The starting design was a 63-residue minibinder that laid two helices against its target, an HTH merR-type domain-containing protein from a Chloroflexota bacterium.

Target sequence, possibly one domain of the full protein: MQNRGLYIISVAAGILEMHPQTLRKYERAGFIEPPRSGAIRLYSESDIARLRLIKHFVENMGLNIPGVRLALRLTERLVDLIDHIPARGPVNQRVLREIEGMFGDLGLRVQPNQSASSPPNNERDSNESFQVFRDEVIRFITHR

Starting binder: NLSLSSASYLAFKKMKRFFGSIFKSLAKFFAKRGDPDSLYAAQLLEQLYDALMAMDDDDEDDD

The predicted pose of the binder on its target:
Amino acid sequence: MQNRGLYIISVAAGILEMHPQTLRKYERAGFIEPPRSGAIRLYSESDIARLRLIKHFVENMGLNIPGVRLALRLTERLVDLIDHIPARGPVNQRVLREIEGMFGDLGLRVQPNQSASSPPNNERDSNESFQVFRDEVIRFITHR
Amino acid sequence: NLSLSSASYLAFKKMKRFFGSIFKSLAKFFAKRGDPDSLYAAQLLEQLYDALMAMDDDDEDDD
Repeated sequence: MQNRGLYIISVAAGILEMHPQTLRKYERAGFIEPPRSGAIRLYSESDIARLRLIKHFVENMGLNIPGVRLALRLTERLVDLIDHIPARGPVNQRVLREIEGMFGDLGLRVQPNQSASSPPNNERDSNESFQVFRDEVIRFITHR
Repeated sequence: NLSLSSASYLAFKKMKRFFGSIFKSLAKFFAKRGDPDSLYAAQLLEQLYDALMAMDDDDEDDD
């Protein structure tokens, strides 16, 4: 039995305390892309979490549409980078590329001051720490 | 509204604090790993935090 927390728009809007038209507006702006079963949009738990984040950006921070777009792009990089942190071993190129991409998203330049050519041998057991860290970031992002 | 520009600056400051705290947390996480690549990631995140906090901060006093 897999998780089947999928919601039609009226239920999702109720959970989020948002008008359904607001959800359609965010879809048209490209902030979410809920999957469909036939003609019906189905919002997953992860869609709900993303919409809570958008609501936080709009209501708590007061961001306009371009500001929400930037904030979502930064968030997508953060989630991707966290998802690609190896449980053990050195940071991979994907993680570094996402960090450097955030400089670009913000119009900043990277000042790399590294010559790290030494391969580390590590036995850090951080699998549980990684999962907790990922959950903390997502929880912090969606915290009201 | 005259307060619209003030709301825009406040929104920007809130966004800087929001993402800045995440960058700091990730920097601490990578620094605890201690290998050179993780320390480099931590350094980049600290630079990102500092640069983010310095962006468009023209209301500060120059003493």

The binder's first helix presented M15, F18, F19, I22, F23, L26, F29 and F30 to a hydrophobic surface that included target F57, L70, L78, I85, F133 and F140. On either side of that run, binder K14 hydrogen-bonded to the backbone of target N60, and binder R33 to that of target P86 and A87. The second helix set L44, L45, L48 and L52 against target I99, M102, F103 and L106.

All structures and outcomes here were computed from models of the interface, not measured. Each trial made one replacement in the parent sequence, meaning the best design up to that point.

A first look at F30S predicted a large loss of binding. Binder F30, in the first helix, had rested against target I85 and V91, and with serine the complex could not be modelled with confidence. A small polar side chain probably left this hydrophobic patch uncovered. The parent sequence kept its phenylalanine.

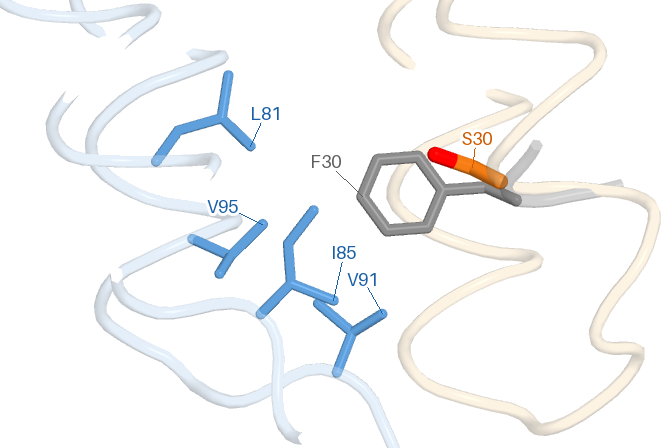
F30S laid onto the earlier pose near target I85 and V91, with the old side chain gray, the new one orange and target residues blue. Throughout, dashed lines are the polar contacts of just the one model drawn; the text follows the consensus of the predictions, so the two can differ.

For D37S, the predicted binding verdict was favorable. Binder D37, early in the second helix, had leaned on target P90, whereas serine formed a hydrogen bond to the backbone of target V91. A compact, uncharged hydroxyl may suit this loop better than a carboxylate, which is costly to pull out of water. Although binder L26 lost its contact with target F133, this variant became the parent sequence.

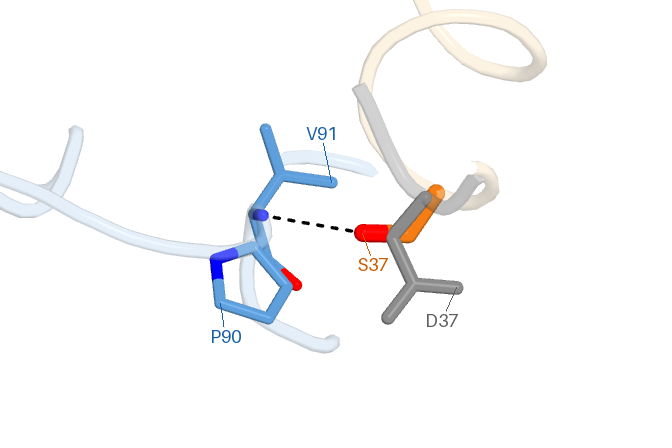
D37S beside target P90 and V91, with the old binder laid onto the new pose.

Benchmarked against that new parent, L44E ranked far lower for predicted binding. Binder L44, in the second helix, had lain against target I99, and the glutamate variant yielded no reliable model of the complex. The likely cost was forcing a charge against a nonpolar surface, perhaps worsened by the nearby negative charge of target E100. Leucine stayed.

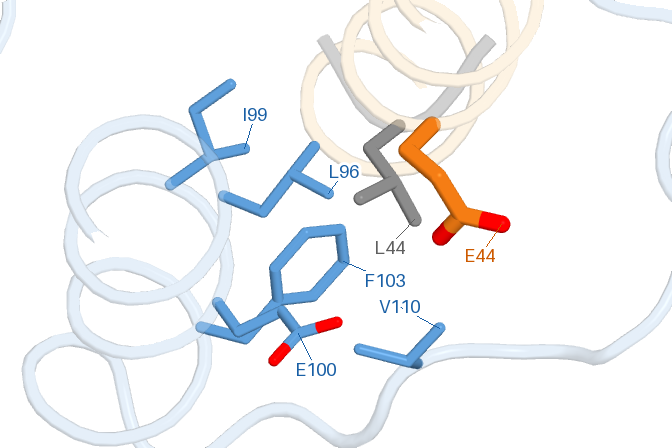
L44E laid onto the earlier pose, among target L96, I99, E100, F103 and V110.

Y49W appeared to leave predicted binding unchanged. Neither aromatic residue at this second-helix position held a consistent contact with the target, so the larger ring apparently had little to offer. Binder S25 and L26 picked up contacts with target F133, but the variant was not carried forward.

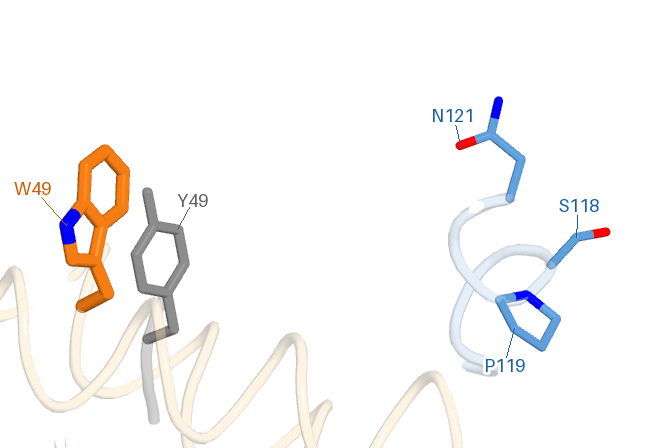
Y49W with target S118, P119 and N121.

Looking at A11G, the computed verdict was neutral. Binder A11, in the first helix, had nestled against target G62 and L63. Glycine gave up that packing and made a backbone-to-backbone hydrogen bond with target M61, so one small interaction may have offset the other. The parent sequence retained alanine.

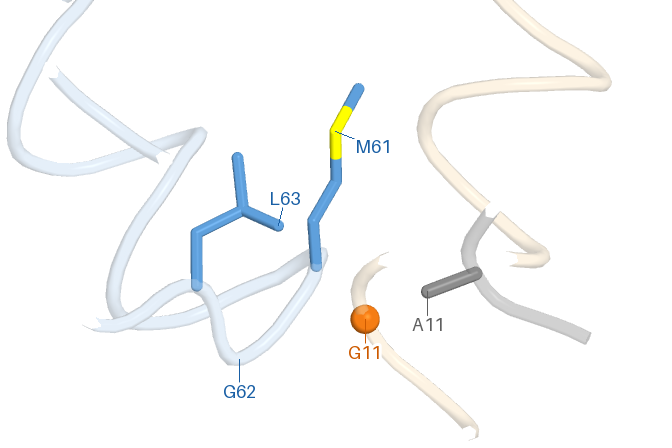
A11G beside target M61, G62 and L63.

Against the parent sequence, A41G ranked about equally for predicted binding. Binder A41, in the second helix, had only grazed target V91, L96 and I99, and glycine still brushed the latter two. The methyl group seemed to contribute little. Among other changes, binder S38 gained a hydrogen bond to the backbone of target V91 while binder F29 lost touch with target I85. The replacement was set aside.

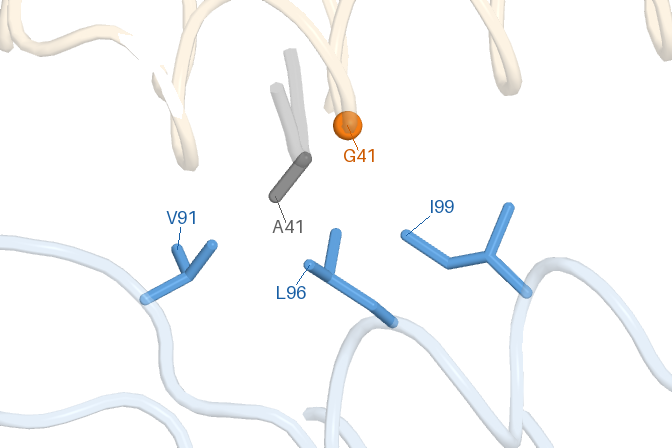
A41G facing target V91, L96 and I99.

A quick pass on R17K suggested no change in modelled binding. This first-helix position had no persistent target contact with either residue. Exchanging one long, positive side chain for another presumably left the binder's surface much the same, and arginine remained.

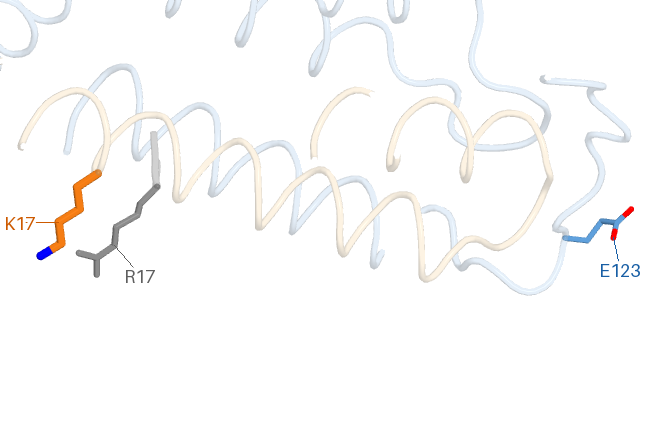
R17K with target E123.

The predicted verdict on M15L was neutral. Binder M15 had reached from the first helix to both target L63 and L70, while the shorter, branched leucine reached only L63. Keeping a hydrophobic group there may have been enough, though binder L26 also regained target F133. The parent sequence was unchanged.

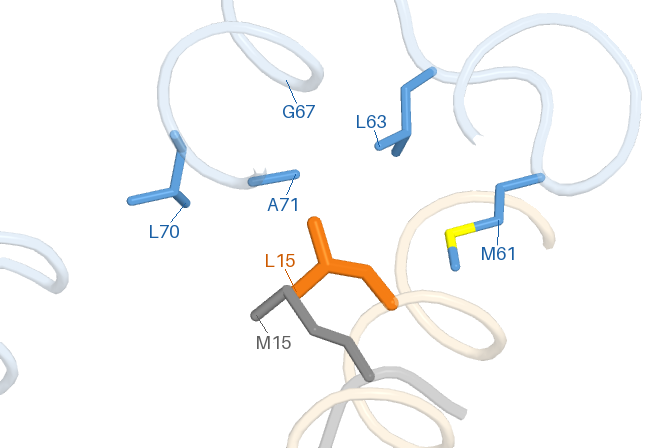
M15L among target M61, L63, G67, L70 and A71.

Compared with the parent sequence, L48F ranked lower for predicted binding. Binder L48, in the second helix, had sat against target M102 and F103. Phenylalanine kept both and added target L106, and the binder shifted its pose and gained contacts with target F133 and R88. The rigid ring may have been too bulky to settle in as leucine did, a reminder that more contacts need not mean a better fit. Leucine was kept.

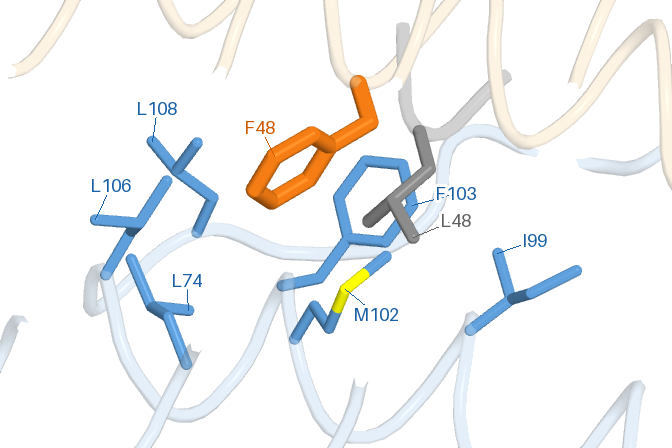
L48F among target L74, I99, M102, F103, L106 and L108.

A41M seemed to make little difference to predicted binding. Methionine packed against target V91, L96 and I99, which the binder's alanine had only skimmed. However, binder R33 lost its hydrogen bond to the backbone of target A87, and binder Y40 came away from target L96. Those losses may have cancelled the gain. With glycine also tolerated, size seemed to matter little at this position, and alanine stayed.

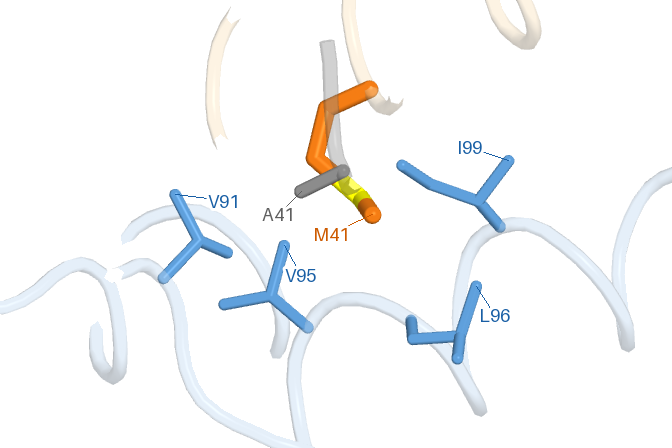
A41M facing target V91, V95, L96 and I99.

For S21P, the computed binding verdict was neutral. Binder S21, in the first helix, had hydrogen-bonded to target R134 in the parent sequence, whereas proline made no lasting contact. The pose moved, binder A41 met target V91, and binder A11 and K14 lost their links to target G62 and N60, respectively. Proline also tends to disrupt helices, so the contacts did not explain the even result. The variant was not adopted.

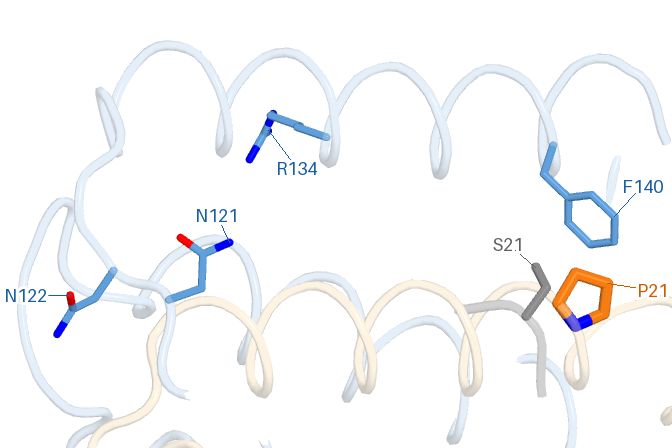
S21P with target N121, N122, R134 and F140.

Benchmarked against the parent sequence, L48V ranked about level for predicted binding. Valine still touched target M102 and F103. The binder shifted, gaining contacts with target F57 and F133 while its Q47 lost both packing and a hydrogen bond at target Q111. Taken with the phenylalanine result, this suggested that the site accepted a smaller aliphatic group more readily than a large ring. Leucine remained.

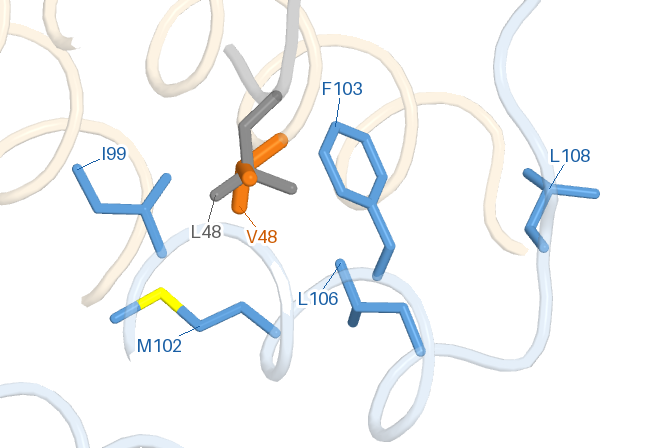
L48V among target I99, M102, F103, L106 and L108.

On a quick pass, A51Q was predicted to help binding. Binder A51, late in the second helix, had touched target L108. Glutamine preserved that packing and added a hydrogen bond to the backbone of target R109. Its methylene groups could presumably lie against the leucine while its amide reached a polar partner beyond alanine's range. The parent sequence now carried D37S/A51Q.

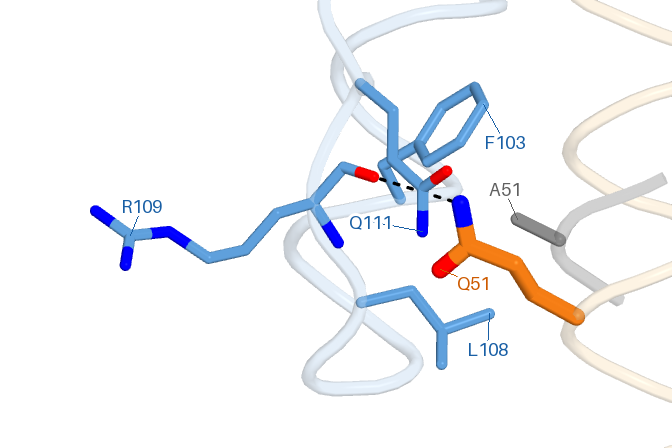
A51Q beside target F103, L108, R109 and Q111.

Looking at F30L, the predicted verdict was neutral. Leucine kept the contact with target I85 but not with V91. Binder F29 also lost target I85, while binder M55 gained target L108. Since serine had fared so poorly here, the position seemed to need hydrophobic bulk, though not necessarily an aromatic ring. Phenylalanine stayed in the parent sequence.

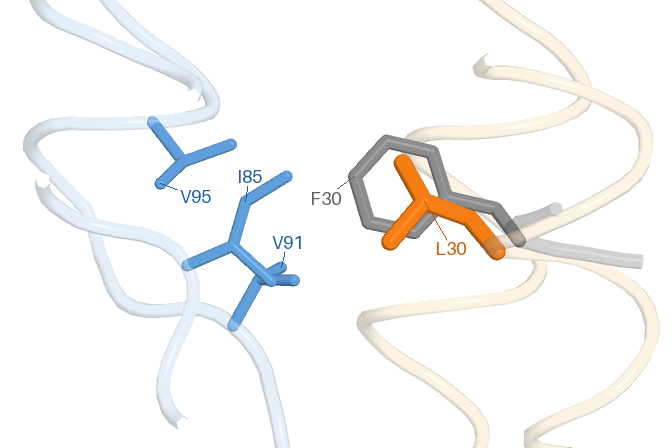
F30L near target I85, V91 and V95.

Set against the parent sequence, A31K ranked about equally for modelled binding. Binder A31, late in the first helix, had no regular target contact, and lysine only brushed target A116, P119 and P120. Such glancing contacts from a flexible side chain probably added little. New contacts elsewhere, including binder K32 with target S126, brought no clear gain, and the replacement was dropped.

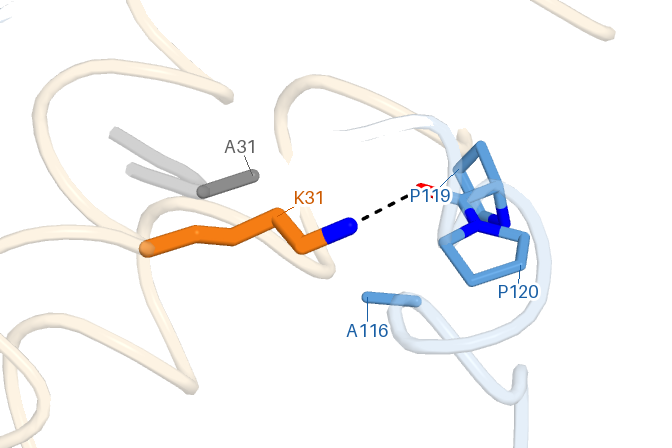
A31K near target A116, P119 and P120.

L2F appeared neutral for predicted binding. Binder L2, in the N-terminal loop, had not engaged the target consistently, while phenylalanine settled against target L106. A contact made from a loose end may gain little, because ordering that end has a cost. The parent sequence kept leucine.

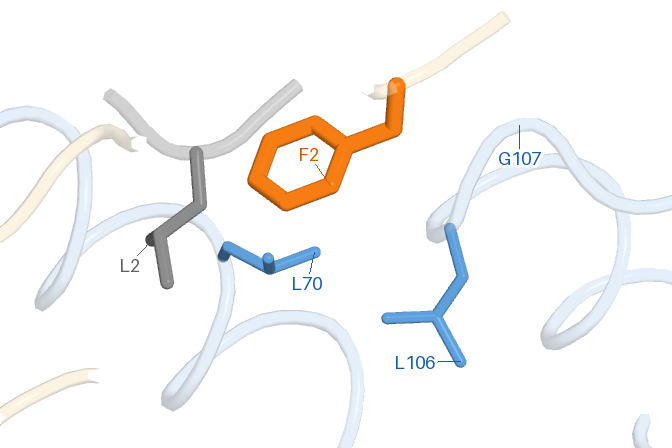
L2F near target L70, L106 and G107, with the old binder laid onto the new pose.

The computed binding verdict on Y40K was neutral. Binder Y40, in the second helix, had rested on target L96, and lysine did the same. The hydrocarbon stem of lysine could plausibly stand in for the ring while its charged tip stayed in water. Tyrosine was retained.

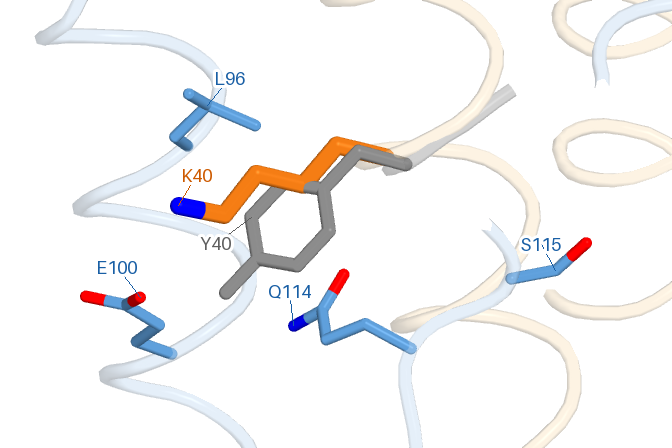
Y40K with target L96, E100, Q114 and S115.

Relative to the parent sequence, L39V ranked about the same for predicted binding. Binder L39, in the second helix, had no stable target partner, whereas valine touched target P119. This small contact outside the main hydrophobic surface was apparently too minor to matter, and it was not carried forward.

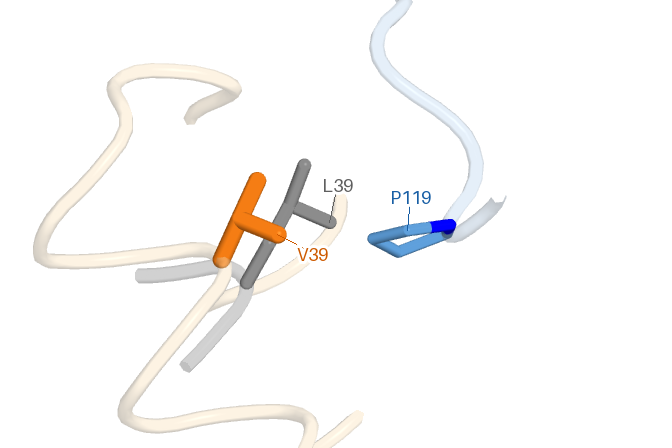
L39V beside target P119.

A quick pass on L44M suggested little change in predicted binding. In the parent sequence, binder L44 lay against target I99 and V110. Methionine held on to I99 and traded V110 for target E100. Unlike glutamate, it remained uncharged and hydrophobic, which was probably what the position required. Leucine stayed.

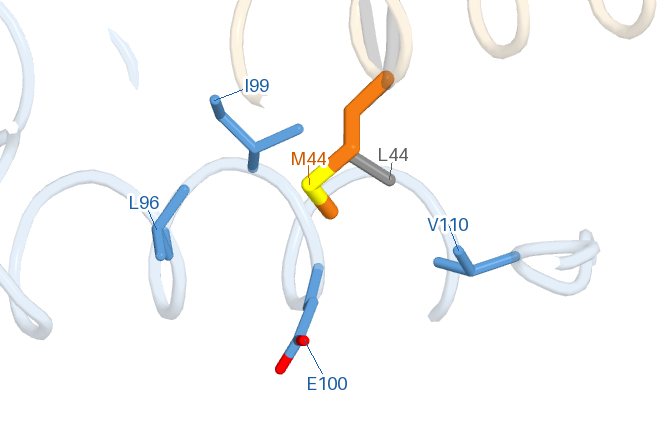
L44M among target L96, I99, E100 and V110, with the old binder laid onto the new pose.

The best design overall was D37S/A51Q, which ranked far above the starting design for predicted binding and had a confidently modelled interface.

Final binder: NLSLSSASYLAFKKMKRFFGSIFKSLAKFFAKRGDPSSLYAAQLLEQLYDQLMAMDDDDEDDD

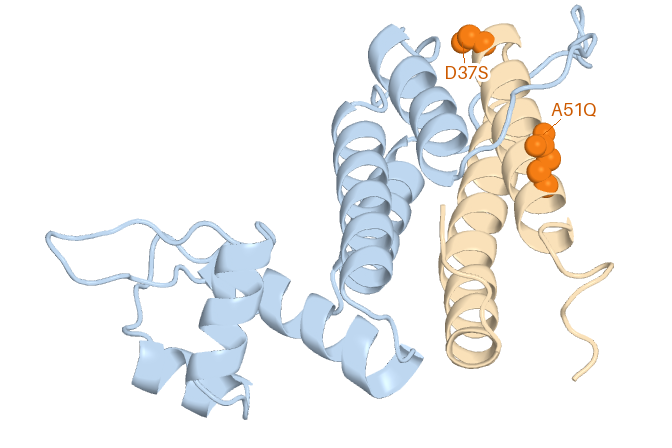
The whole final complex, with the target pale blue, the binder pale orange and the side chains that differ from the start as orange spheres.

For this target, the predictions favored a broad hydrophobic face bordered by hydrogen bonds to the target's backbone. Binder position 30 needed a sizeable nonpolar side chain against target I85, with phenylalanine or leucine serving. Position 44 needed leucine or methionine over target I99, and position 48 suited leucine or valine against target M102 and F103. Binder F18, F19, I22, F23, L26, F29, L45 and L52 supplied much of the remaining packing, although they were never varied.

Both predicted gains came from uncharged polar side chains: serine at binder position 37 reaching the backbone of target V91, and glutamine at 51 reaching that of target R109. Binder positions 11, 15, 21, 40 and 41 tolerated the replacements tried, and changes at the peripheral positions 2, 17, 31, 39 and 49 offered no clear benefit. The models argued against a small polar residue at binder position 30, a negative charge at 44 and a bulky ring at 48.